The starting design was a helical minibinder of 94 residues, modelled against a Sigma-70 family RNA polymerase sigma factor.

Target sequence: MDSLTNIEYRYLDIVLSKYRHLPSRIARRKLEIETFHATDVNIGGGKTNQVTKRTEWLVERFDSDVKLKGLECQQRAVEATIELLDDTMKRVFELRWIDGYTPEEIAELTNSTVKNTQKRLERIMEIFADYWGWT

Starting binder sequence: SDNYTPEEVEEMMDEVVDEIEEEYEDDYLIEFLLLILITFRRRGLNNYELLMDMIESFIDNYDDYYEEFEDEGGSPAVMEEIVEDFVTDFAAAN

Computed backbone of the complex, before any changes:
């Protein structure tokens, strides 16, 4: 795998830093889809057949919603990346892109050098770029 | 005309990235501009003046692009589509 340019690492670092917000953004979009249909349909009456049709309707709406599919595609690429990481690298991922520590702070927290920490971060970003379709 | 090597273009782009991040704090604007640089290089374009004109034009119209981005879901894939279209249209016009 060819290494990425400095610009690509800077971009991917920003993209990954927003990963911690993906679950809430996905949940919000699903709620928006549900709320839109709730105002058009009185969903308070709890018949079993009506609940089954609403569930089937929502799944179809989620599958066809361009905004939701984009967020889910991003989440799947990050999840695939995390699944390839060993425990050490998963820790580095969490410290950088969930907790927001700098490479210097991560090096201290993991008893490593800044140089080695940067190599670890770059390797994670290269894996993500592969799943994202950049390489 | 502007015949820079890919290595020279990358060095110039690194300087542009540093200037962008120093001047702007809007994370989405920075993402858009970085992606413009990435797309420009991936297409084998090497005209630095064209690149700087692209950046300036995008910044001048950022509010419109941000609205489109947000309206379509605000994902990296949407941002890539907006940037690809922008670079294509701007390069064709120049």
């Amino acid at each position: 795998m060819d290494s990425l340019t400095n610009i690509e690492y800077r971009y991917l670092d920003i993209v990954l830093s927003k990963y911690r917000h993906l679950p809430s953004r996905i949940a919000r979009r699903k709620l928006e889809i549900e709320t839109f249909h709730a105002t058009d349909v009185n969903i308070g009456g709890g018949k079993t057949n009506q609940v089954t049709k609403r569930t089937e309707w929502l799944v179809e709406r989620f599958d066809s919603d361009v905004k939701l599919k984009g967020l889910e595609c991003q989440q799947r690429a990050v999840e695939a990346t995390i699944e390839l990481l060993d425990d050490t690298m998963k820790r580095v991922f969490e410290l950088r892109w969930i907790d927001g520590y700098t490479p210097e702070e991560i090096a201290e927290l993991t008893n490593s050098t800044v140089k080695n920490t940067q190599k670890r971060l770059e390797r994670i970003m290269e894996i993500f770029a592969d799943y994202w379709g950049w390489t | 005309s502007d015949n820079y090597t890919p290595e020279e273009v990358e060095e110039m782009m690194d300087e542009v990235v540093d200037e962008i991040e120093e001047e702007y704090e809007d994370d989405y604007l920075i993402e858009f501009l970085l992606l413009i640089l990435i797309t420009f290089r991936r297409r084998g374009l090497n005209n630095y003046e064209l690149l700087m004109d692209m950046i300036e034009s995008f910044i001048d119209n950022y509010d419109d692009y941000y609205e489109e981005f947000e309206d379509e879901g605000g994902s990296p894939a949407v941002m890539e589509e907006i940037v690809e279209d922008f670079v294509t249209d701007f390069a064709a016009a120049n």

The binder's second helix laid Leu34, Leu35, Leu37 and Ile38 across a target surface that included Ile7, Tyr11 and Trp134. Its first helix formed salt bridges with target Arg10, its third helix and the following loop reached target Lys67 and Arg25, and its fourth helix met target Gln74, Trp132 and Trp134. All structures and binding effects described here were computed and would need confirming by experiment.

Per the model, changing binder Arg41 to His probably left recognition of the target intact. Arginine had rested against target Thr5, which histidine only grazed, suggesting that this contact contributed little.

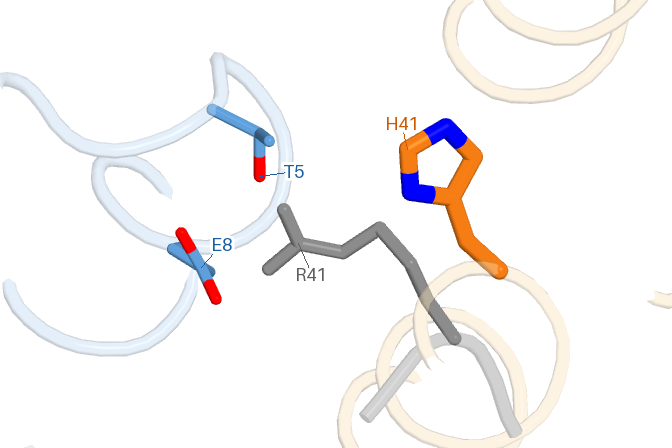
Binder Arg41 to His near target Thr5 and Glu8, with the old side chain gray, the new one orange and target residues blue. In every panel, a dashed line is a polar contact in that particular model; the description keeps to bonds found in a majority of the models.

The Glu80 to Asp mutant was predicted to bind on par with the starting design. The shorter acid in the fourth helix lost the hydrogen bonds to target Trp132 and Trp134, at no evident cost.

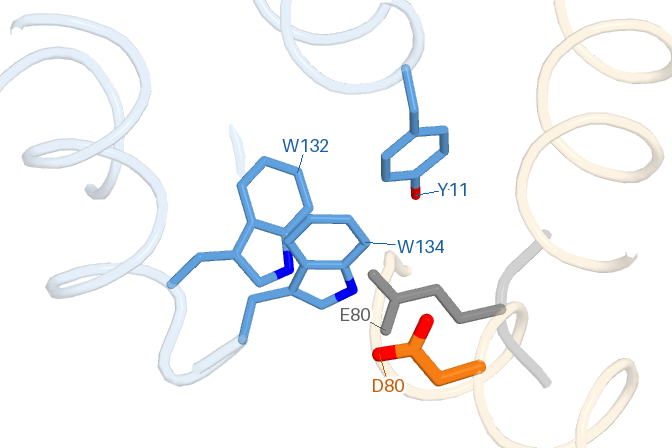
Binder Glu80 to Asp, with target Tyr11, Trp132 and Trp134.

For the binder carrying Glu31 to Ile, computed association was disfavored relative to the starting design. This second-helix glutamate had lain against target Tyr11 and Ile14 and formed a salt bridge with Lys18. The mutant could not be placed reliably, so lost charge pairing and an ill-fitting branched side chain both remained possible causes.

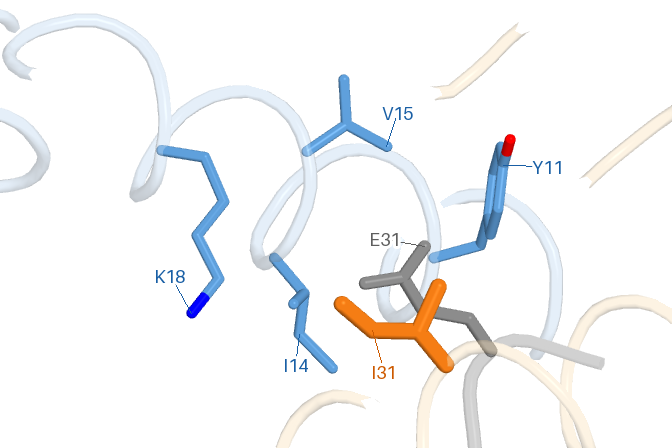
Binder Glu31 to Ile, with target Tyr11, Ile14, Val15 and Lys18.

Changing binder Leu35 to Ile appeared inconsequential for predicted binding. Leucine had touched target Tyr11 and Trp134, whereas isoleucine kept only Tyr11, which apparently sufficed.

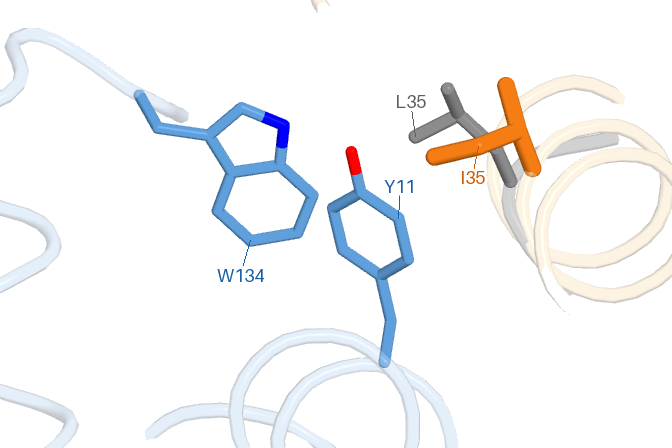
Binder Leu35 to Ile, with target Tyr11 and Trp134.

According to the model, Leu35 to Lys at the same position probably impaired recognition. Lysine touched target Trp134 but left Tyr11, and the binder shifted. Its salt bridges from Glu21 to target Arg10 and from Glu31 to target Lys18 disappeared, as did the contact of its Val17 with target Ile7. New contacts, including salt bridges from binder Asp14 and Asp27 to target Arg10 and Arg25 respectively, did not compensate. A charge was presumably ill suited to this aromatic surface.

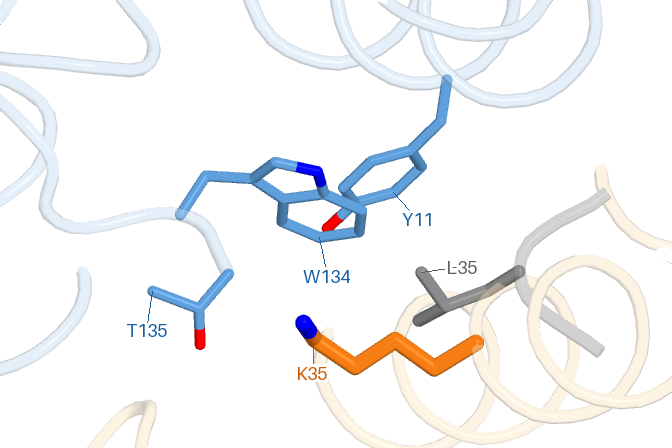
Binder Leu35 to Lys, with target Tyr11, Trp134 and Thr135.

With Glu72 to Asp in its third helix, the binder was expected to match the starting design. Both acids only skirted the target near Val66, and a new backbone hydrogen bond between binder Glu70 and target Lys67 brought no clear advantage.

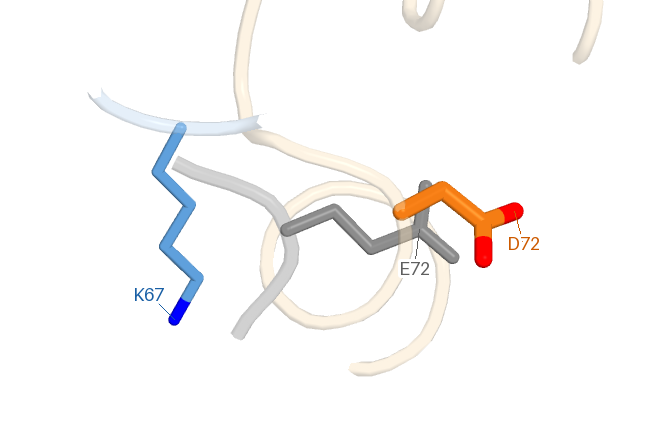
Binder Glu72 to Asp, with target Lys67.

For the Glu70 to Gln mutant, modelled association was level with that of the starting design. Either side chain merely brushed target Lys67, so removing the charge seemed to disturb little.

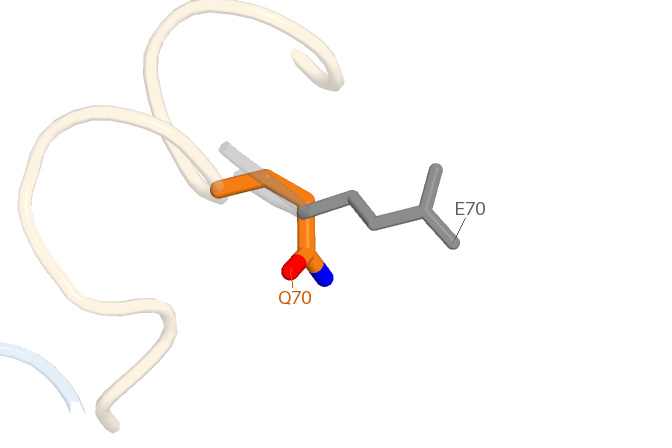
Binder Glu70 to Gln, with no target residue close enough to be drawn.

Changing binder Tyr28 to Phe appeared neutral for computed binding. Both rings lay against target Lys18, implying that the hydroxyl was dispensable at this stage.

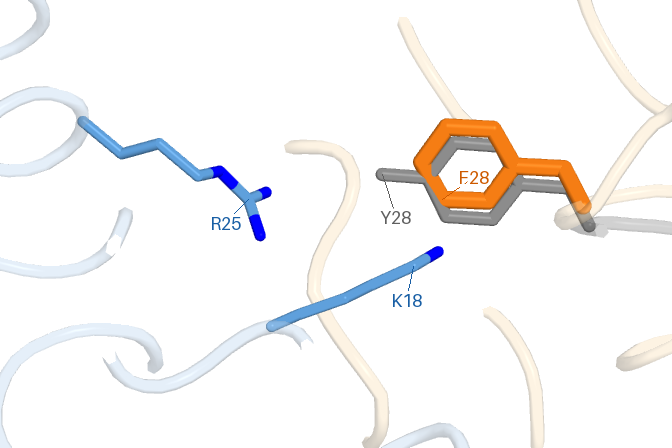
Binder Tyr28 to Phe, with target Lys18 and Arg25.

Per the model, binder Ile38 to Glu probably impaired recognition severely. Isoleucine had nestled among target Ile7, Glu8, Tyr11 and Trp134, and no dependable binding arrangement emerged for the mutant. Burying a carboxylate in this largely nonpolar site, beside another acid, would be expected to carry a heavy penalty.

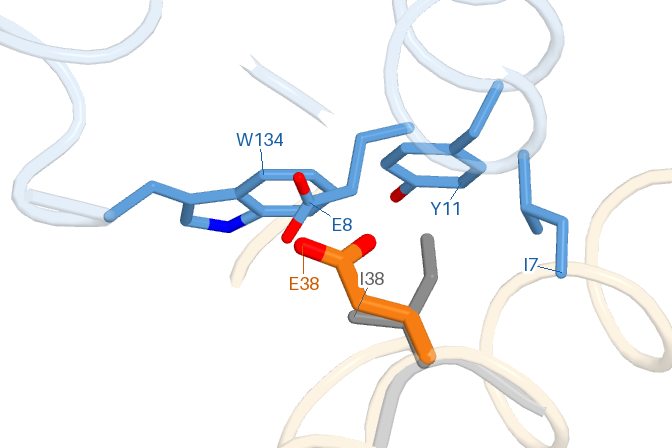
Binder Ile38 to Glu, laid onto the earlier design's pose, with target Ile7, Glu8, Tyr11 and Trp134.

The Asp18 to Glu mutant likely equalled the starting design in predicted binding. The longer acid in the first helix gave up a salt bridge with target Arg10 and found no lasting partner. Binder Glu21, which also paired with that arginine, may have made the loss tolerable.

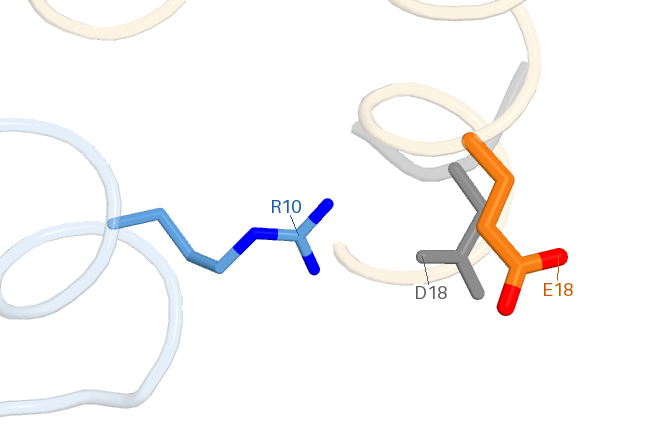
Binder Asp18 to Glu, with target Arg10.

For the binder carrying Asp71 to Gly, computed association was essentially unchanged. A backbone hydrogen bond to target Lys67 gave way to a glancing contact with Val66, suggesting that this third-helix position bore little load.

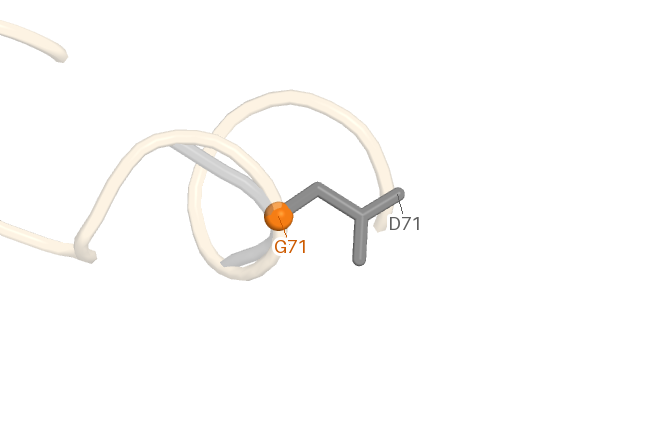
Binder Asp71 to Gly, with the old binder laid onto the new pose and no target residue close enough to be drawn.

Changing binder Leu34 to Val appeared to matter little for predicted binding. Valine kept the contact with target Tyr11 and traded Arg10 for Ile7, while binder Asp14 gained a backbone hydrogen bond to target Arg10. A smaller hydrophobic residue thus seemed adequate.

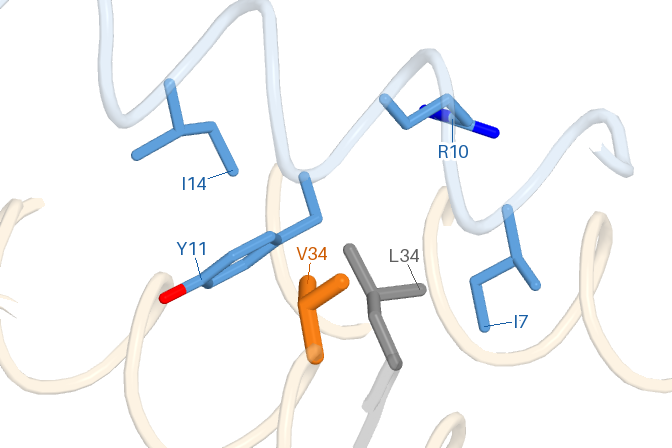
Binder Leu34 to Val, with target Ile7, Arg10, Tyr11 and Ile14.

In the model, binder Glu80 to Met probably preserved recognition. Hydrogen bonds to target Trp132 and Trp134 were replaced by packing against Trp134 alone. As with aspartate, those bonds seemed expendable, and the starting design remained the best design so far.

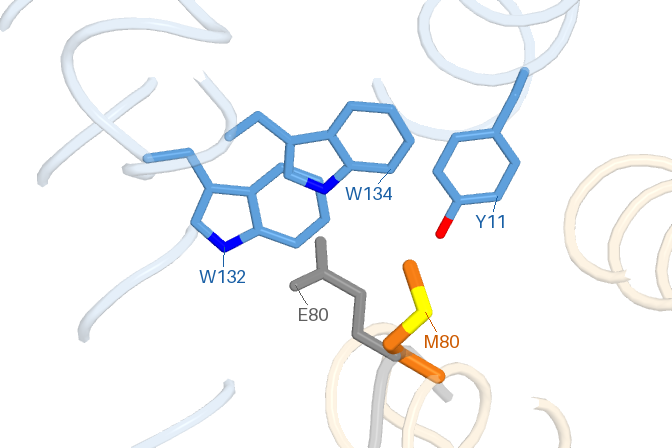
Binder Glu80 to Met, with target Tyr11, Trp132 and Trp134.

The Pro76 to Ala mutant was predicted to be a far better binder, and it became the best design so far. Proline, at the start of the fourth helix, had leaned on target Gln74 and Trp132. Alanine kept the tryptophan contact and made a backbone hydrogen bond to the glutamine. In addition, binder Glu70 gained a salt bridge with target Arg25, and binder Ser75 settled against target Leu71. Proline lacks an amide hydrogen and restricts the main chain, so its removal plausibly let this segment fit and hydrogen-bond more readily.

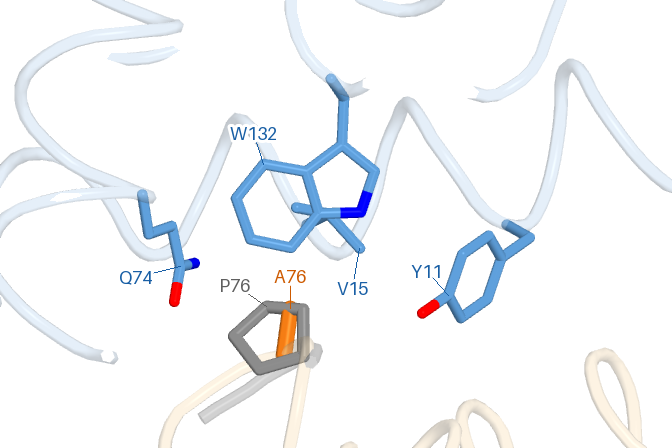
Binder Pro76 to Ala, with target Tyr11, Val15, Gln74 and Trp132.

When Ala77 to Ile was added to that binder, modelled association stayed on par with the best design so far. The larger side chain retained target Trp132 and also reached Cys73, but without evident benefit, and alanine was kept.

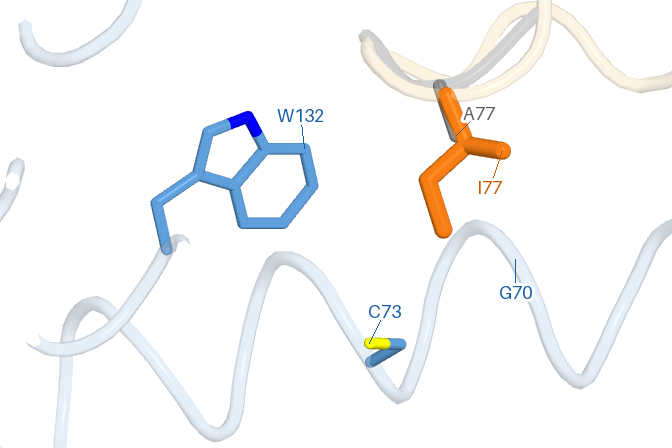
Binder Ala77 to Ile, with target Gly70, Cys73 and Trp132.

Changing binder Ile38 to Lys appeared highly detrimental to predicted binding. Without isoleucine's packing against target Ile7, Glu8, Tyr11 and Trp134, the binder again could not be positioned with confidence. Since both charges fared badly, the site probably required a nonpolar side chain despite the nearby acid.

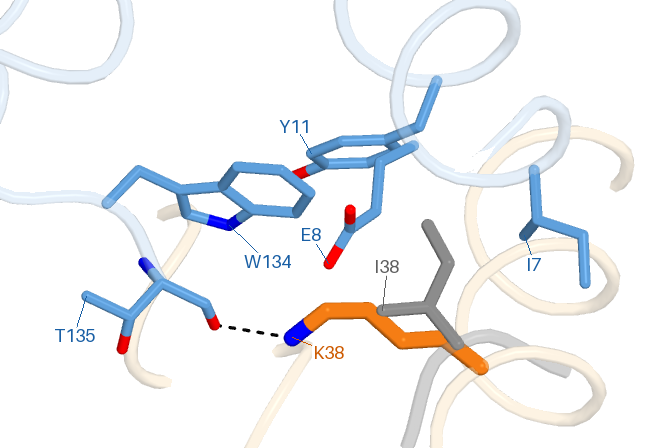
Binder Ile38 to Lys, with target Ile7, Glu8, Tyr11, Trp134 and Thr135.

Per the model, binder Val17 to Ala probably enhanced recognition, and the substitution was carried forward with Ala76. Both side chains in this first-helix position touched target Ile7 and Arg10, while binder Leu35 lost its contact with target Trp134. These contacts did not explain the gain.

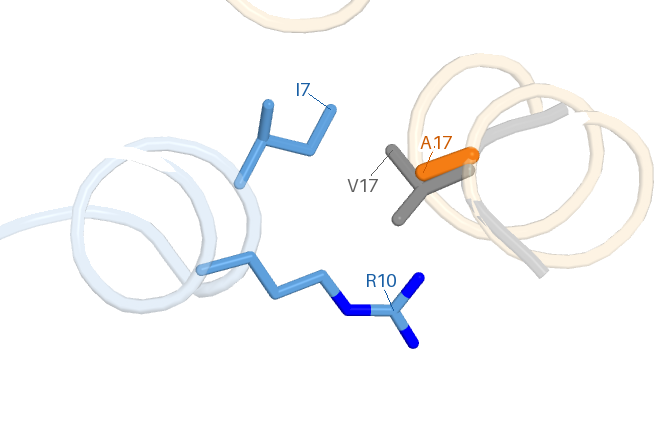
Binder Val17 to Ala, with target Ile7 and Arg10.

The Met13 to Leu mutant was expected to bind about as well as the best design so far and was not retained. Either hydrophobic side chain rested on target Ile7 from the first helix, consistent with a conservative exchange.

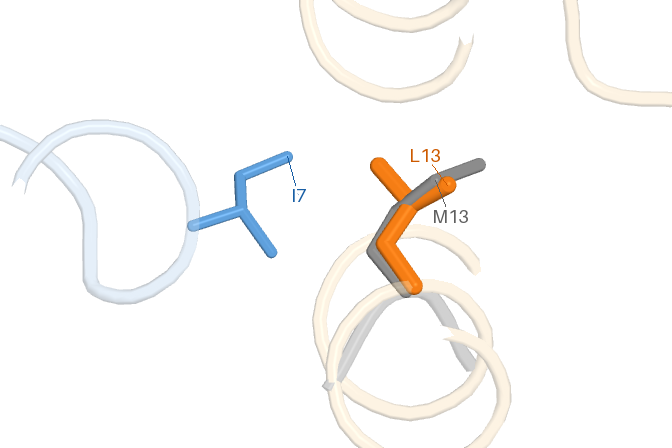
Binder Met13 to Leu, with target Ile7.

For the binder carrying Glu31 to Met, computed association was favored over the best design so far, and the substitution was kept. By this stage the glutamate lay against target Tyr11, Ile14 and Lys18 without its earlier salt bridge. Methionine covered target Tyr11, Ile14 and Val15, while binder Asp27 gained packing against target Ile14 and Lys18 and a salt bridge with the latter. Hydrophobicity alone seemed an incomplete explanation, given the poorer result with isoleucine. A flexible, unbranched chain may have fitted better, although the two were tried in different backgrounds.

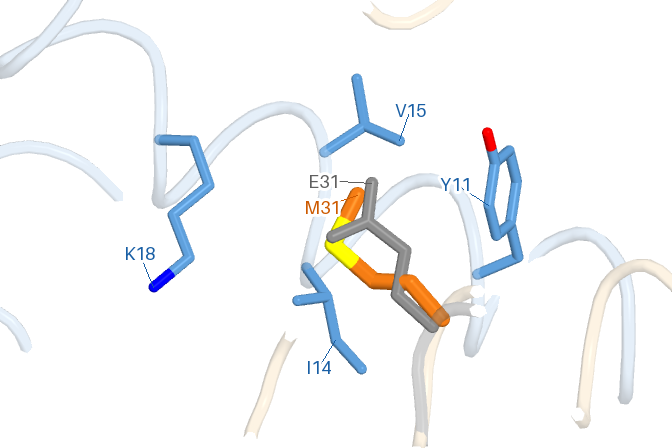
Binder Glu31 to Met, with target Tyr11, Ile14, Val15 and Lys18.

The best design overall combined Pro76 to Ala, Val17 to Ala and Glu31 to Met. It was predicted to bind far better than the starting design, with a confidently modelled interface.

Final binder sequence: SDNYTPEEVEEMMDEVADEIEEEYEDDYLIMFLLLILITFRRRGLNNYELLMDMIESFIDNYDDYYEEFEDEGGSAAVMEEIVEDFVTDFAAAN

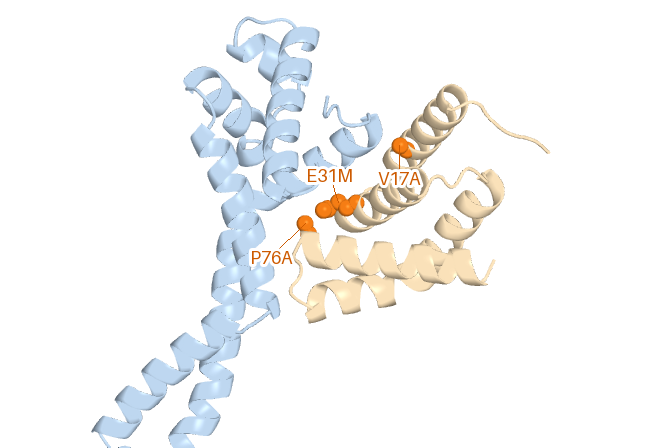
The whole final complex, with the target pale blue, the binder pale orange and the side chains that differ from the start as orange spheres.

Taken together, the predictions favored a nonpolar face on the binder's second helix, set against target Ile7, Tyr11, Ile14, Val15 and Trp134. On that face they favored isoleucine at position 38 and methionine at 31, and accepted leucine or isoleucine at 35 and leucine or valine at 34. Alanine was preferred at binder position 17, opposite target Ile7 and Arg10, and especially at 76, where it formed a backbone hydrogen bond to target Gln74.

Complementary charges surrounded this core in the final model: binder Asp18 and Glu21 paired with target Arg10, binder Asp27 with target Lys18, binder Arg42 with target Glu8, and binder Glu70 with target Arg25. Individual polar contacts at binder positions 18, 71 and 80 seemed dispensable when tested. The predictions disfavored lysine at binder position 35, isoleucine at 31 in the starting background and, most strongly, proline at 76 or a charge of either sign at 38.